# A nanobody against a pRiA4b Orf3-like protein

A single histidine sits among the aspartates, glutamates and aromatic rings of this site, a mostly loop-built surface on a plasmid pRiA4b Orf3-like domain-containing protein from Hyphomicrobiales. The binder is a nanobody (VHH). All structures and outcomes here are model predictions, and none is measured.

Target sequence: MTISLRIEIIGIEPLIWRNVIVPSDIALDELHSVIQGAMAWQDYHLHEFNIMNQTYGIPESDEFGSEEASLDERNVLLKPLVNNGDEFIYIYDFGDNWRHKIVVENIQNDKSDPYNPVIPLCVGGERATPPEDCGGIYNYPNFVTSLKDRNHPEHKQNMKWSNAFQPEIFSISQATALIACLYVRCFEKKGKQLV

Starting nanobody: DVQLVESGGGLVQPGGSLRLSCAASGDTSSIVKMGWYRQAPGKQRELVATIVKGGDIEYADSVKGRFTISRDNAKNTVYLQMNSLRPEDTAVYYCNARLEIRREGLISYWGQGTLVTVSS

Structure prediction before any mutation:
């Protein structure tokens, strides 16, 4: 009935990570919404999944340069694509290129109570996610340094722009609330209801 | 729209060097990746090097260690430094800019190409 996932941002140390529990019948577009909620991102950019050497995402509209075979992620279920211990890649924002390793930690097939539908939630994590548009993993260390050093040339601008971003603060309850909101919103856009 | 202006191609002896430039102009704020592709006679167009806005770089295996891509972020200009040139590097080199359009998709703009000839 559920899948436990570990989500890790590739290229930042110490690790920025989340553990989430999702329904076993989750589609990839719904999983995208869960990841956005877990990372507190605004879904301003394109994304894709790379699972077993196949790319899933939003169909490409580039008439001249697109040679990659990308499948539409909508209504593609995660469960048939993975086994326990498998890893796959999620990329958000093709400019900043936020790459994530997603580890399938547990697929539970228990025949559970039909009166307790699974809503995705966050059950663990460390460190805040880098803010939208901060420039990717190569620019992030300087961004963080600019916030800590009051004499940094960009200190005031970056404090204002980032609303005084705090790199080490993470709230499981806030992540769970965002996940639930975005998951339900995605599910309702598809003409379905969680009752 | 984005316009790409390439320069720096020409004739060079084997072992020589060239530096290509590609300046992007117009509505450049949506550019997420720039790079170089090449097409030799009778071959498909192939990746040479790319650099994403966030800094990640990719090279074709055939040019690693000889070619270096760089970017002037303020000018939306990319450069390709080509060292230790070989006759098999002879091709038309195309600049590419890839744009992300408001979550709707990716779109590419191409330069007209600049000819690089490596011959004695």
């Amino acid at each position: 009935m559920t899948i436990s996932l570990r989500i890790e941002i590739i290229g930042i140390e110490p690790l920025i990570w989340r553990n989430v529990i999702v329904p076993s019948d989750i589609a990839l577009d719904e999983l995208h919404s869960v990841i956005q909620g877990a990372m507190a991102w605004q879904d301003y950019h394109l994304h894709e999944f790379n699972i077993m050497n196949q790319t899933y995402g939003i169909p490409e509209s580039d008439e001249f340069g697109s040679e990659e075979a990308s499948l539409d992620e909508r209504n593609v279920l995660l469960k048939p694509l993975v086994n326990n211990g498998d890893e796959f890649i999620y990329i958000y924002d093709f400019g900043d290129n936020w790459r994530h390793k997603i580890v399938v930690e547990n697929i539970q097939n228990d025949k559970s109570d039909p009166y307790n539908p699974v809503i995705p939630l966050c059950v663990g994590g460390e460190r805040a996610t880098p803010p939208e548009d901060c420039g990717g993993i190569y620019n992030y260390p300087n961004f963080v340094t600019s916030l800590k050093d009051r004499n940094h040339p960009e200190h005031k601008q970056n404090m204002k722009w980032s609303n005084a971003f705090q790199p080490e603060i993470f709230s499981i309850s806030q992540a769970t609330a965002l996940i639930a909101c975005l998951y339900v919103r995605c599910f309702e856009k598809k003409g379905k209801q969680l009752v | 729209d984005v316009q790409l202006v390439e320069s720096g191609g020409g004739l060079v002896q084997p072992g020589g060097s060239l530096r290509l430039s590609c300046a992007a102009s117009g509505d450049t704020s949506s550019i997420v990746k720039m790079g170089w592709y090449r097409q030799a006679p009778g071959k498909q167009r192939e990746l040479v090097a790319t650099i994403v806005k966030g800094g990640d770089i990719e090279y074709a295996d055939s040019v690693k260690g000889r070619f270096t891509i760089s970017r002037d972020n303020a000018k939306n200009t990319v450069y390709l430094q080509m060292n230790s040139l070989r006759p098999e590097d002879t091709a038309v080199y195309y600049c590419n800019a890839r744009l992300e359009i408001r979550r709707e998709g990716l779109i590419s703009y191409w330069g007209q190409g600049t000819l690089v000839t490596v011959s004695s």

Numbering is sequential along each chain and follows no antibody scheme. Mutations are always in the binder, and each mutant is built on and compared with the template, the best design so far. The starting nanobody has no reliably modelled position on the target.

## Target Leu46 and the Asp93–Asn97 loop

With p.Gly105Tyr introduced, the predicted affinity of the binder for the target rises. The new CDR3 tyrosine only grazes target Leu46, which hardly explains the gain. Replacing a flexible glycine may help the loop settle into one shape. This mutant becomes the template.

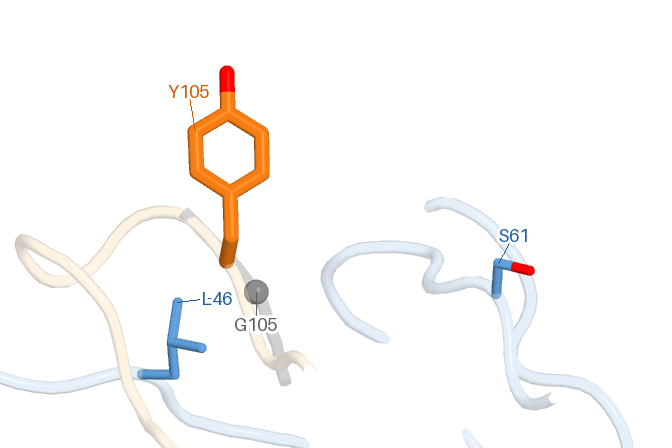
The p.Gly105Tyr mutation near target Leu46 and Ser61, with the old side chain in gray, the new one in orange and target residues in blue. Here and below, any dashes link polar atoms that lie close in one sampled model; a bond that most other predictions lack is treated as absent in the text.

Binding-wise, the p.Val52Leu + p.Lys53Arg mutant is predicted to be improved. In CDR2, Leu52 rests on target Asn97 as the valine does. Arg53 keeps the lysine's contact with target Gly95 and adds salt bridges to target Asp93 and Asp96. Arginine's broad charged head suits neighboring carboxylates and plausibly contributes, although the mutations are not tested apart. Both are carried forward.

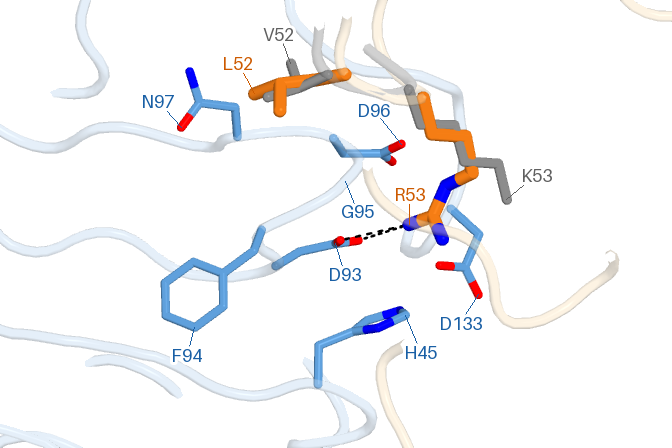
The p.Val52Leu + p.Lys53Arg mutations beside the target's Asp93–Asn97 loop.

Mutant p.Asp56Arg behaves in the model as a severely compromised binder. The template's Asp56 hydrogen-bonds to target Asn97 and lies against both that residue and Tyr138. With arginine, the complex cannot be placed reliably. Even on this acidic target, the position seems to need a short hydrogen-bond acceptor. Asp56 stays.

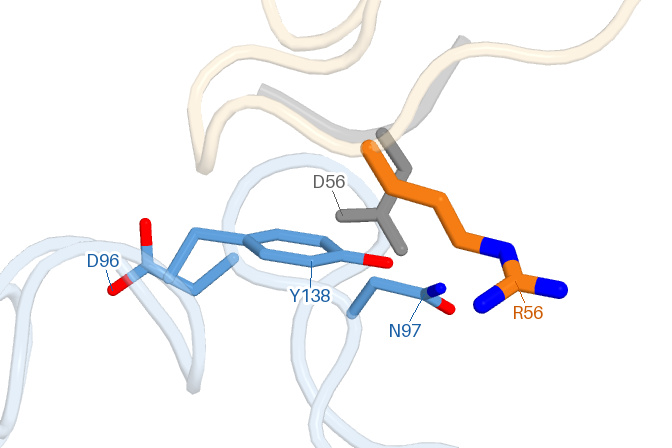
The p.Asp56Arg mutation with target Asp96, Asn97 and Tyr138.

## The Asp43–Leu46 loop and its acidic neighbors

The p.Arg103Ile mutant's predicted engagement with the target fades sharply. Binder Arg103, in CDR3, lies along target Asp43, Tyr44 and His45. It forms a salt bridge with Asp43 and a hydrogen bond to that residue's backbone, though it also sits near the like charge of target Lys189. Isoleucine can make neither polar interaction, which may be why no dependable pose emerges. The template is kept.

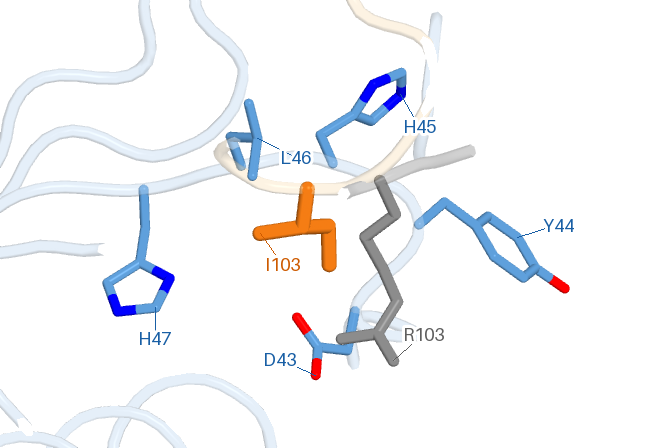
The p.Arg103Ile mutant laid onto the template's pose, with target Asp43 through His47.

With p.Arg53Ser + p.Arg98Asn introduced, modelled affinity falls steeply. The mutations remove Arg53's salt bridges to target Asp93 and Asp96, along with those from binder Arg98 to target Glu60 and Glu67, and the pose becomes uncertain. Losing positive charge opposite these acidic patches is a likely cause, but the share of each mutation is unknown. Neither is retained.

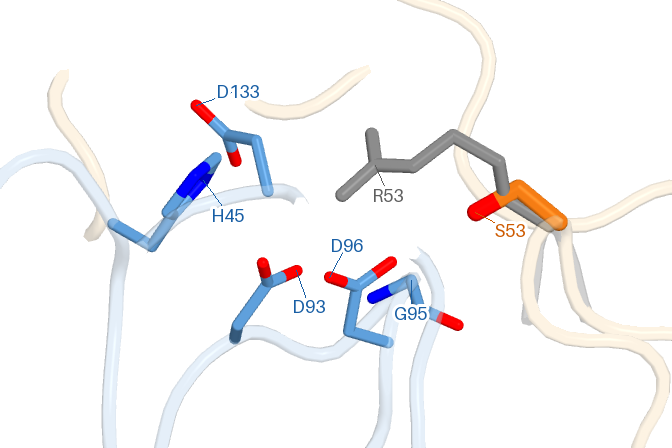
The p.Arg53Ser mutation laid onto the template's pose, near target Asp93, Gly95 and Asp96.

In predicted binding, the p.Asn96Asp + p.Arg103Tyr mutant is impaired. Binder position 96 makes no lasting target contact with either side chain. Tyr103 leans on target Tyr44 but gives up the arginine's contacts with Asp43 and His45. The ring appears to be a poor exchange for those interactions, though an indirect effect of the new aspartate is possible. The template stands.

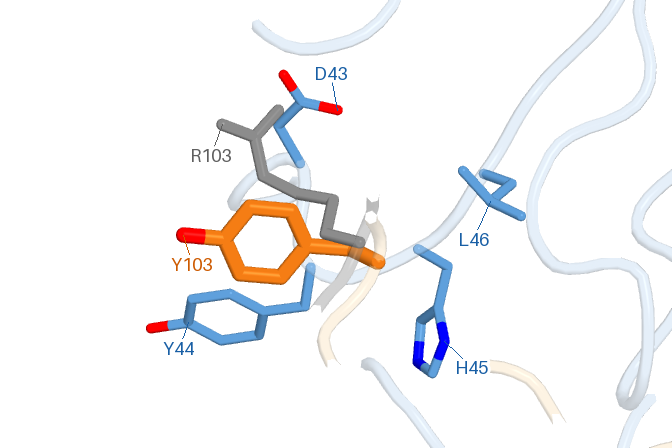
The p.Arg103Tyr mutation beside target Asp43, Tyr44, His45 and Leu46.

Mutant p.Arg98Gln + p.Leu106Val is computed to be a much weaker binder. In the template, Leu106 nestles against target Leu46 and Phe94 while its backbone hydrogen-bonds to that of target Ser61. Valine may be too short for this hydrophobic patch, and glutamine lacks the charge for Arg98's salt bridges. Either could explain why the model finds no settled arrangement, and both are dropped.

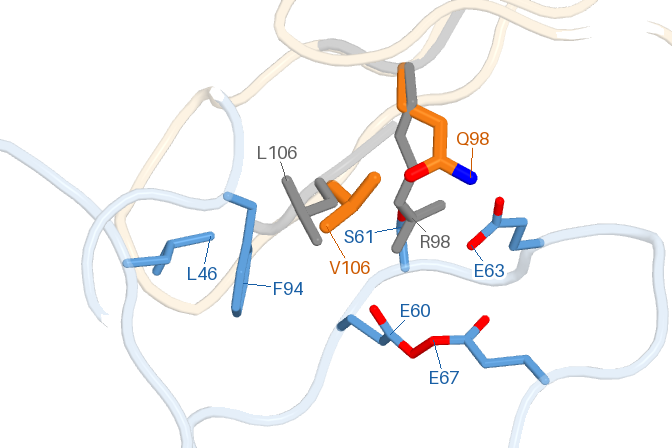
The p.Arg98Gln + p.Leu106Val mutant laid onto the template's pose, with target Leu46, Glu60, Ser61, Glu63, Glu67 and Phe94.

The p.Arg103Met mutant's modelled engagement with the target weakens. Methionine is long and flexible like arginine, yet it keeps only the contact with target Tyr44. Together with the isoleucine result, this suggests that nonpolar packing cannot replace a polar link to target Asp43. The template is unchanged.

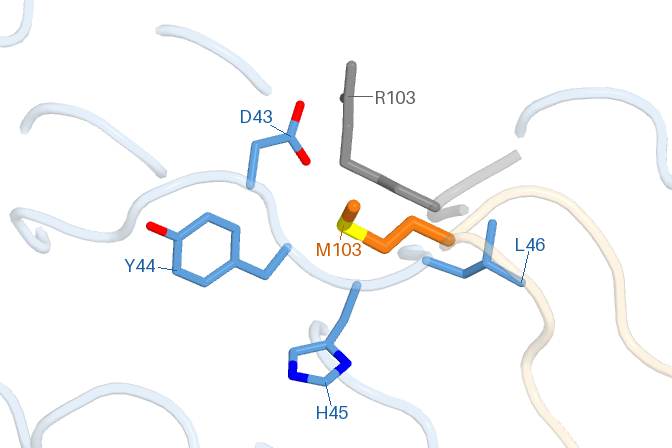
The p.Arg103Met mutation with target Asp43 through Leu46.

With p.Arg53Ser + p.Glu104Arg introduced, predicted affinity falls. Ser53 merely brushes target Gly95 and Asp96, and the salt bridges are gone. Binder position 104 stays peripheral: glutamate skims target Leu46, Ile58 and Pro59, while arginine skims Leu46, Glu60 and Ser61 without forming an ion pair. The new charge apparently does not make up for the lost one, and the mutant is set aside. A pose does survive with Ser53 here, which points to a role for Arg98 in the earlier, larger loss.

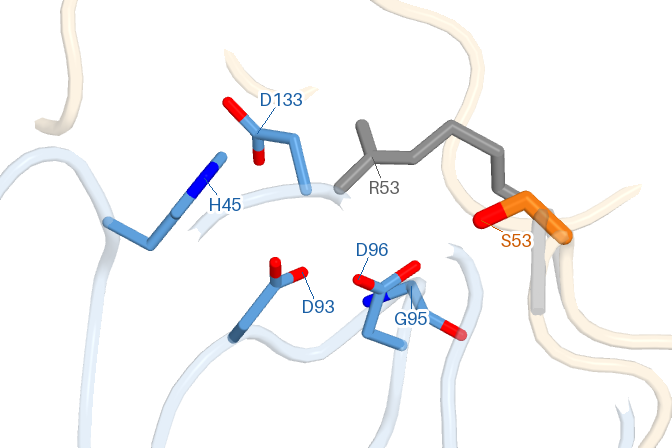
The p.Arg53Ser mutation facing target Asp93, Gly95 and Asp96.

## Target Asn97 and the surroundings of His45

For binding, the p.Arg53Tyr + p.Asp56Val mutant is predicted to be badly impaired. Tyrosine cannot form Arg53's salt bridges, and valine cannot take over Asp56's hydrogen bond to target Asn97. The binder no longer docks convincingly, perhaps because CDR2 loses polar anchors at both positions. Neither mutation is adopted.

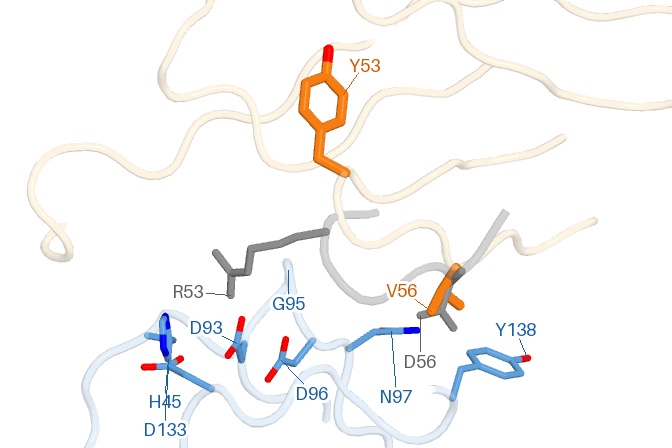
The p.Arg53Tyr + p.Asp56Val mutations near target Asp93, Asp96, Asn97 and Tyr138.

Mutant p.Arg103Ile + p.Glu104Trp behaves in the prediction as a heavily compromised binder. Arg103's link to target Asp43 is removed, a bulky ring replaces the lightly touching Glu104, and no trustworthy pose results. Ile103 does as much alone, so tryptophan offers no rescue and its own effect is hidden. The template remains.

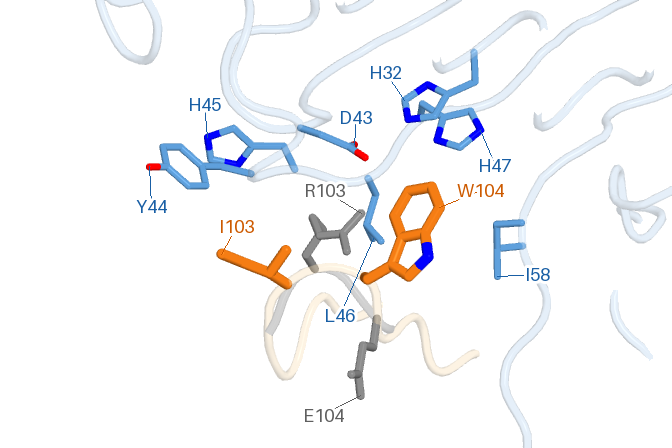
The p.Arg103Ile + p.Glu104Trp mutations with target Asp43 through His47 and Ile58.

The p.Glu100Thr + p.Arg103Leu mutant's computed engagement with the target fades markedly. Binder Glu100 lies against target His45 and Leu46, hydrogen-bonding to the histidine and to the leucine's backbone. Threonine is probably too short to do the same, and Leu103 has no polar group to offer target Asp43. The complex is left undefined, and the pair is discarded.

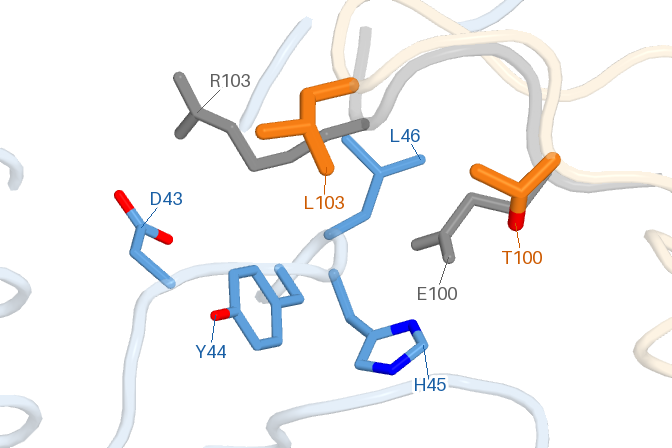
The p.Glu100Thr + p.Arg103Leu mutant laid onto the template's pose, with target Asp43 through Leu46.

With p.Ser29Phe + p.Arg103Asn introduced, predicted affinity rises substantially. Asn103 keeps the hydrogen bond to the backbone of target Asp43 and the packing on Tyr44 and His45. It sheds both the salt bridge and the unfavorable proximity to target Lys189. Elsewhere, the backbone of binder Ser108 gains a hydrogen bond to target Glu63.

The hydrogen bond to Asp43 thus seems to matter more than charge at position 103, since arginine and asparagine both make it and no other residue tried there is seen to. However, Phe29 in CDR1 could be helping indirectly, even though, like the serine, it has no persistent target contact. The credit cannot be divided, and both mutations enter the template.

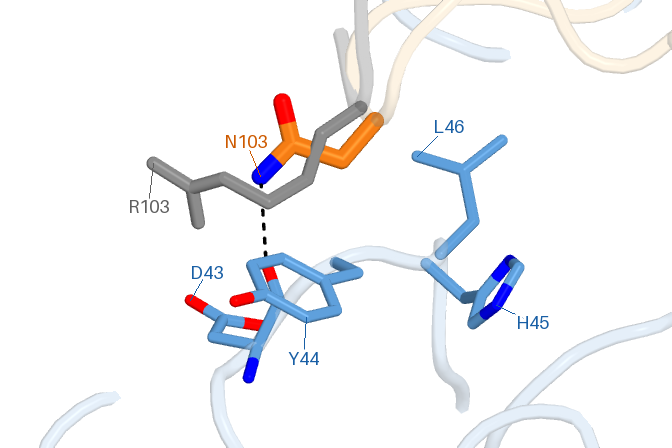
The p.Arg103Asn mutation against target Asp43, Tyr44, His45 and Leu46.

## Target Phe94, Gly95 and the Ser61–Glu63 stretch

Binding-wise, the p.Asp56Gln + p.Leu106Arg mutant is expected to be greatly impaired. Leu106 in this template contacts target Leu46, Glu63 and Phe94, so arginine would bring a charge into a largely hydrophobic spot. Gln56 can still hydrogen-bond but may be too long to meet target Asn97 as aspartate does. With no credible pose to separate these explanations, the template is kept.

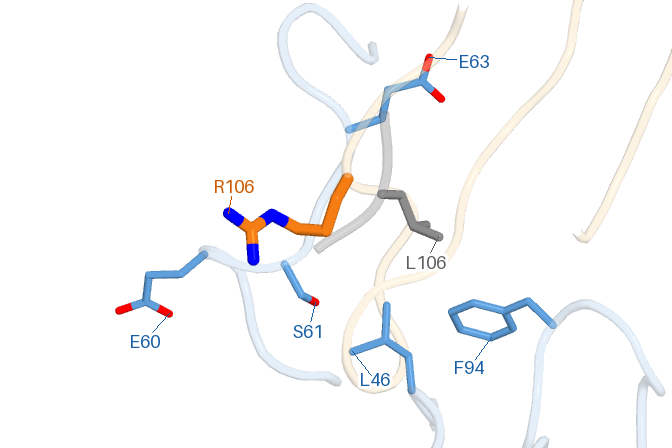
The p.Leu106Arg mutation laid onto the template's pose, among target Leu46, Ser61, Glu63 and Phe94.

Mutant p.Glu100Thr + p.Asn103Ile is modelled as a far poorer binder. It replaces the side chains that hydrogen-bond to target Asp43, His45 and Leu46, and the binder finds no definite position. Any relief from moving Glu100's charge away from target Asp93 is evidently insufficient. Because Ile103 is damaging alone in an earlier template, the cost of Thr100 remains open. Neither is carried forward.

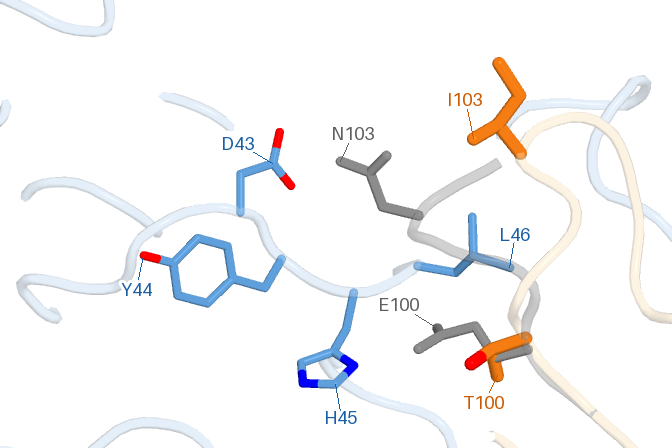
The p.Glu100Thr + p.Asn103Ile mutant laid onto the template's pose, beside target Asp43 through Leu46.

The p.Gly54Ala + p.Ile107Met mutant's predicted engagement with the target drops sharply. Ala54 preserves the glycine's backbone hydrogen bond with target Gly95 and adds contact with Asp96, while Met107 loses the isoleucine's faint touch on target Glu63. The hydrogen bonds from binder Leu106 to target Ser61 and from binder Ser108 to target Glu63 also disappear. Either mutation might be nudging CDR3 out of alignment, and both are left behind.

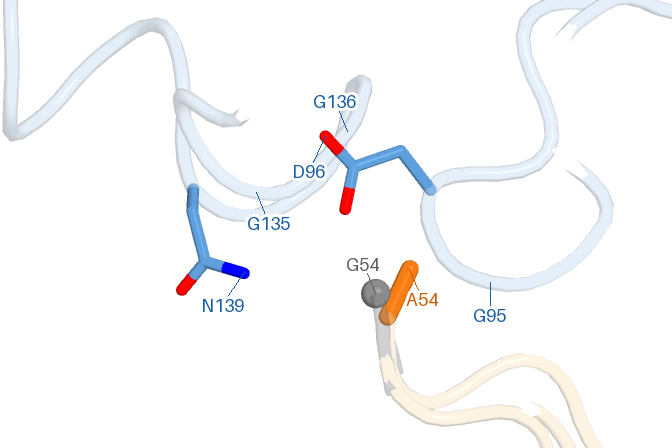
The p.Gly54Ala mutation near target Gly95, Asp96, Gly135 and Asn139.

With p.Arg53Glu + p.Tyr105Lys introduced, computed affinity falls a long way. Glu53 still touches target Gly95, but a like charge beside Asp96 replaces the salt bridges. Lys105 trades the tyrosine's packing on target Ser61 for contact and a salt bridge with Glu63. The pose shifts, and binder Ser108 loses its backbone hydrogen bond to Glu63. The new ion pair apparently cannot offset these losses, so the template holds.

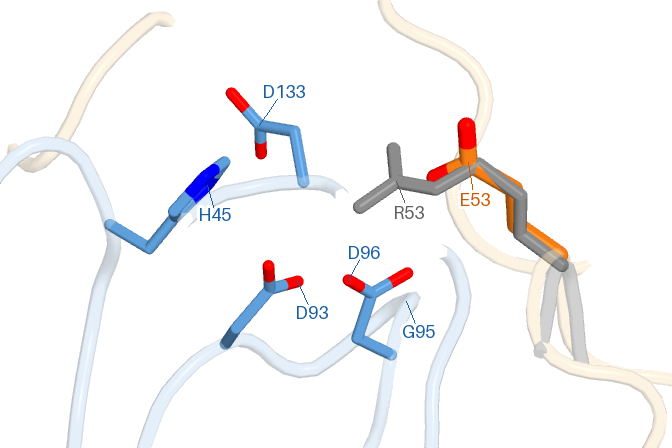
The p.Arg53Glu mutation opposite target Asp93, Gly95 and Asp96.

## The whole interface

The best design carries p.Ser29Phe + p.Val52Leu + p.Lys53Arg + p.Arg103Asn + p.Gly105Tyr. It is predicted to bind far better than the start, with moderate confidence in the modelled interface.

Final nanobody: DVQLVESGGGLVQPGGSLRLSCAASGDTFSIVKMGWYRQAPGKQRELVATILRGGDIEYADSVKGRFTISRDNAKNTVYLQMNSLRPEDTAVYYCNARLEIRNEYLISYWGQGTLVTVSS

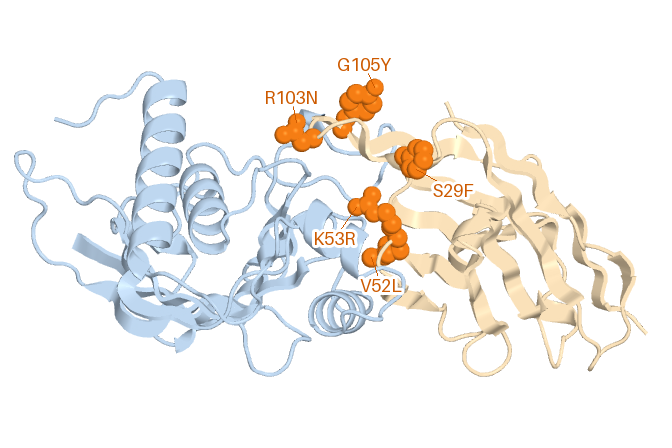
The final complex, with the target in pale blue, the binder in pale orange and the side chains that differ from the start as orange spheres.

At the target's Asp93–Asn97 loop, the predictions favor binder Arg53 opposite Asp93 and Asp96, and the short Asp56 against Asn97 and Tyr138. Binder Gly54 pairs its backbone with target Gly95, while binder Leu52 and Val32 supply nonpolar packing on Asn97 and on Phe94 and Gly95, respectively.

Around target His45, they favor hydrogen-bonding side chains: Glu100 reaching the histidine and the Leu46 backbone, and Asn103 meeting the Asp43 backbone. Binder Leu106 covers target Leu46 and Phe94 and shares a backbone hydrogen bond with Ser61, on which binder Tyr105 rests. Binder Arg98 and Ser108 engage target Glu63 in the final model. The preferences at binder positions 53, 54, 98, 100 and 106 rest on paired mutations and are less certain.

The predictions disfavor hydrophobic side chains at binder position 103, arginine at 56, loss of positive charge at 53 or 98, and changes that disturb CDR3's backbone bonds to target Ser61 and Glu63. Although the site is acidic, they favor positive charge where it meets a carboxylate without displacing an existing hydrogen bond or hydrophobic contact.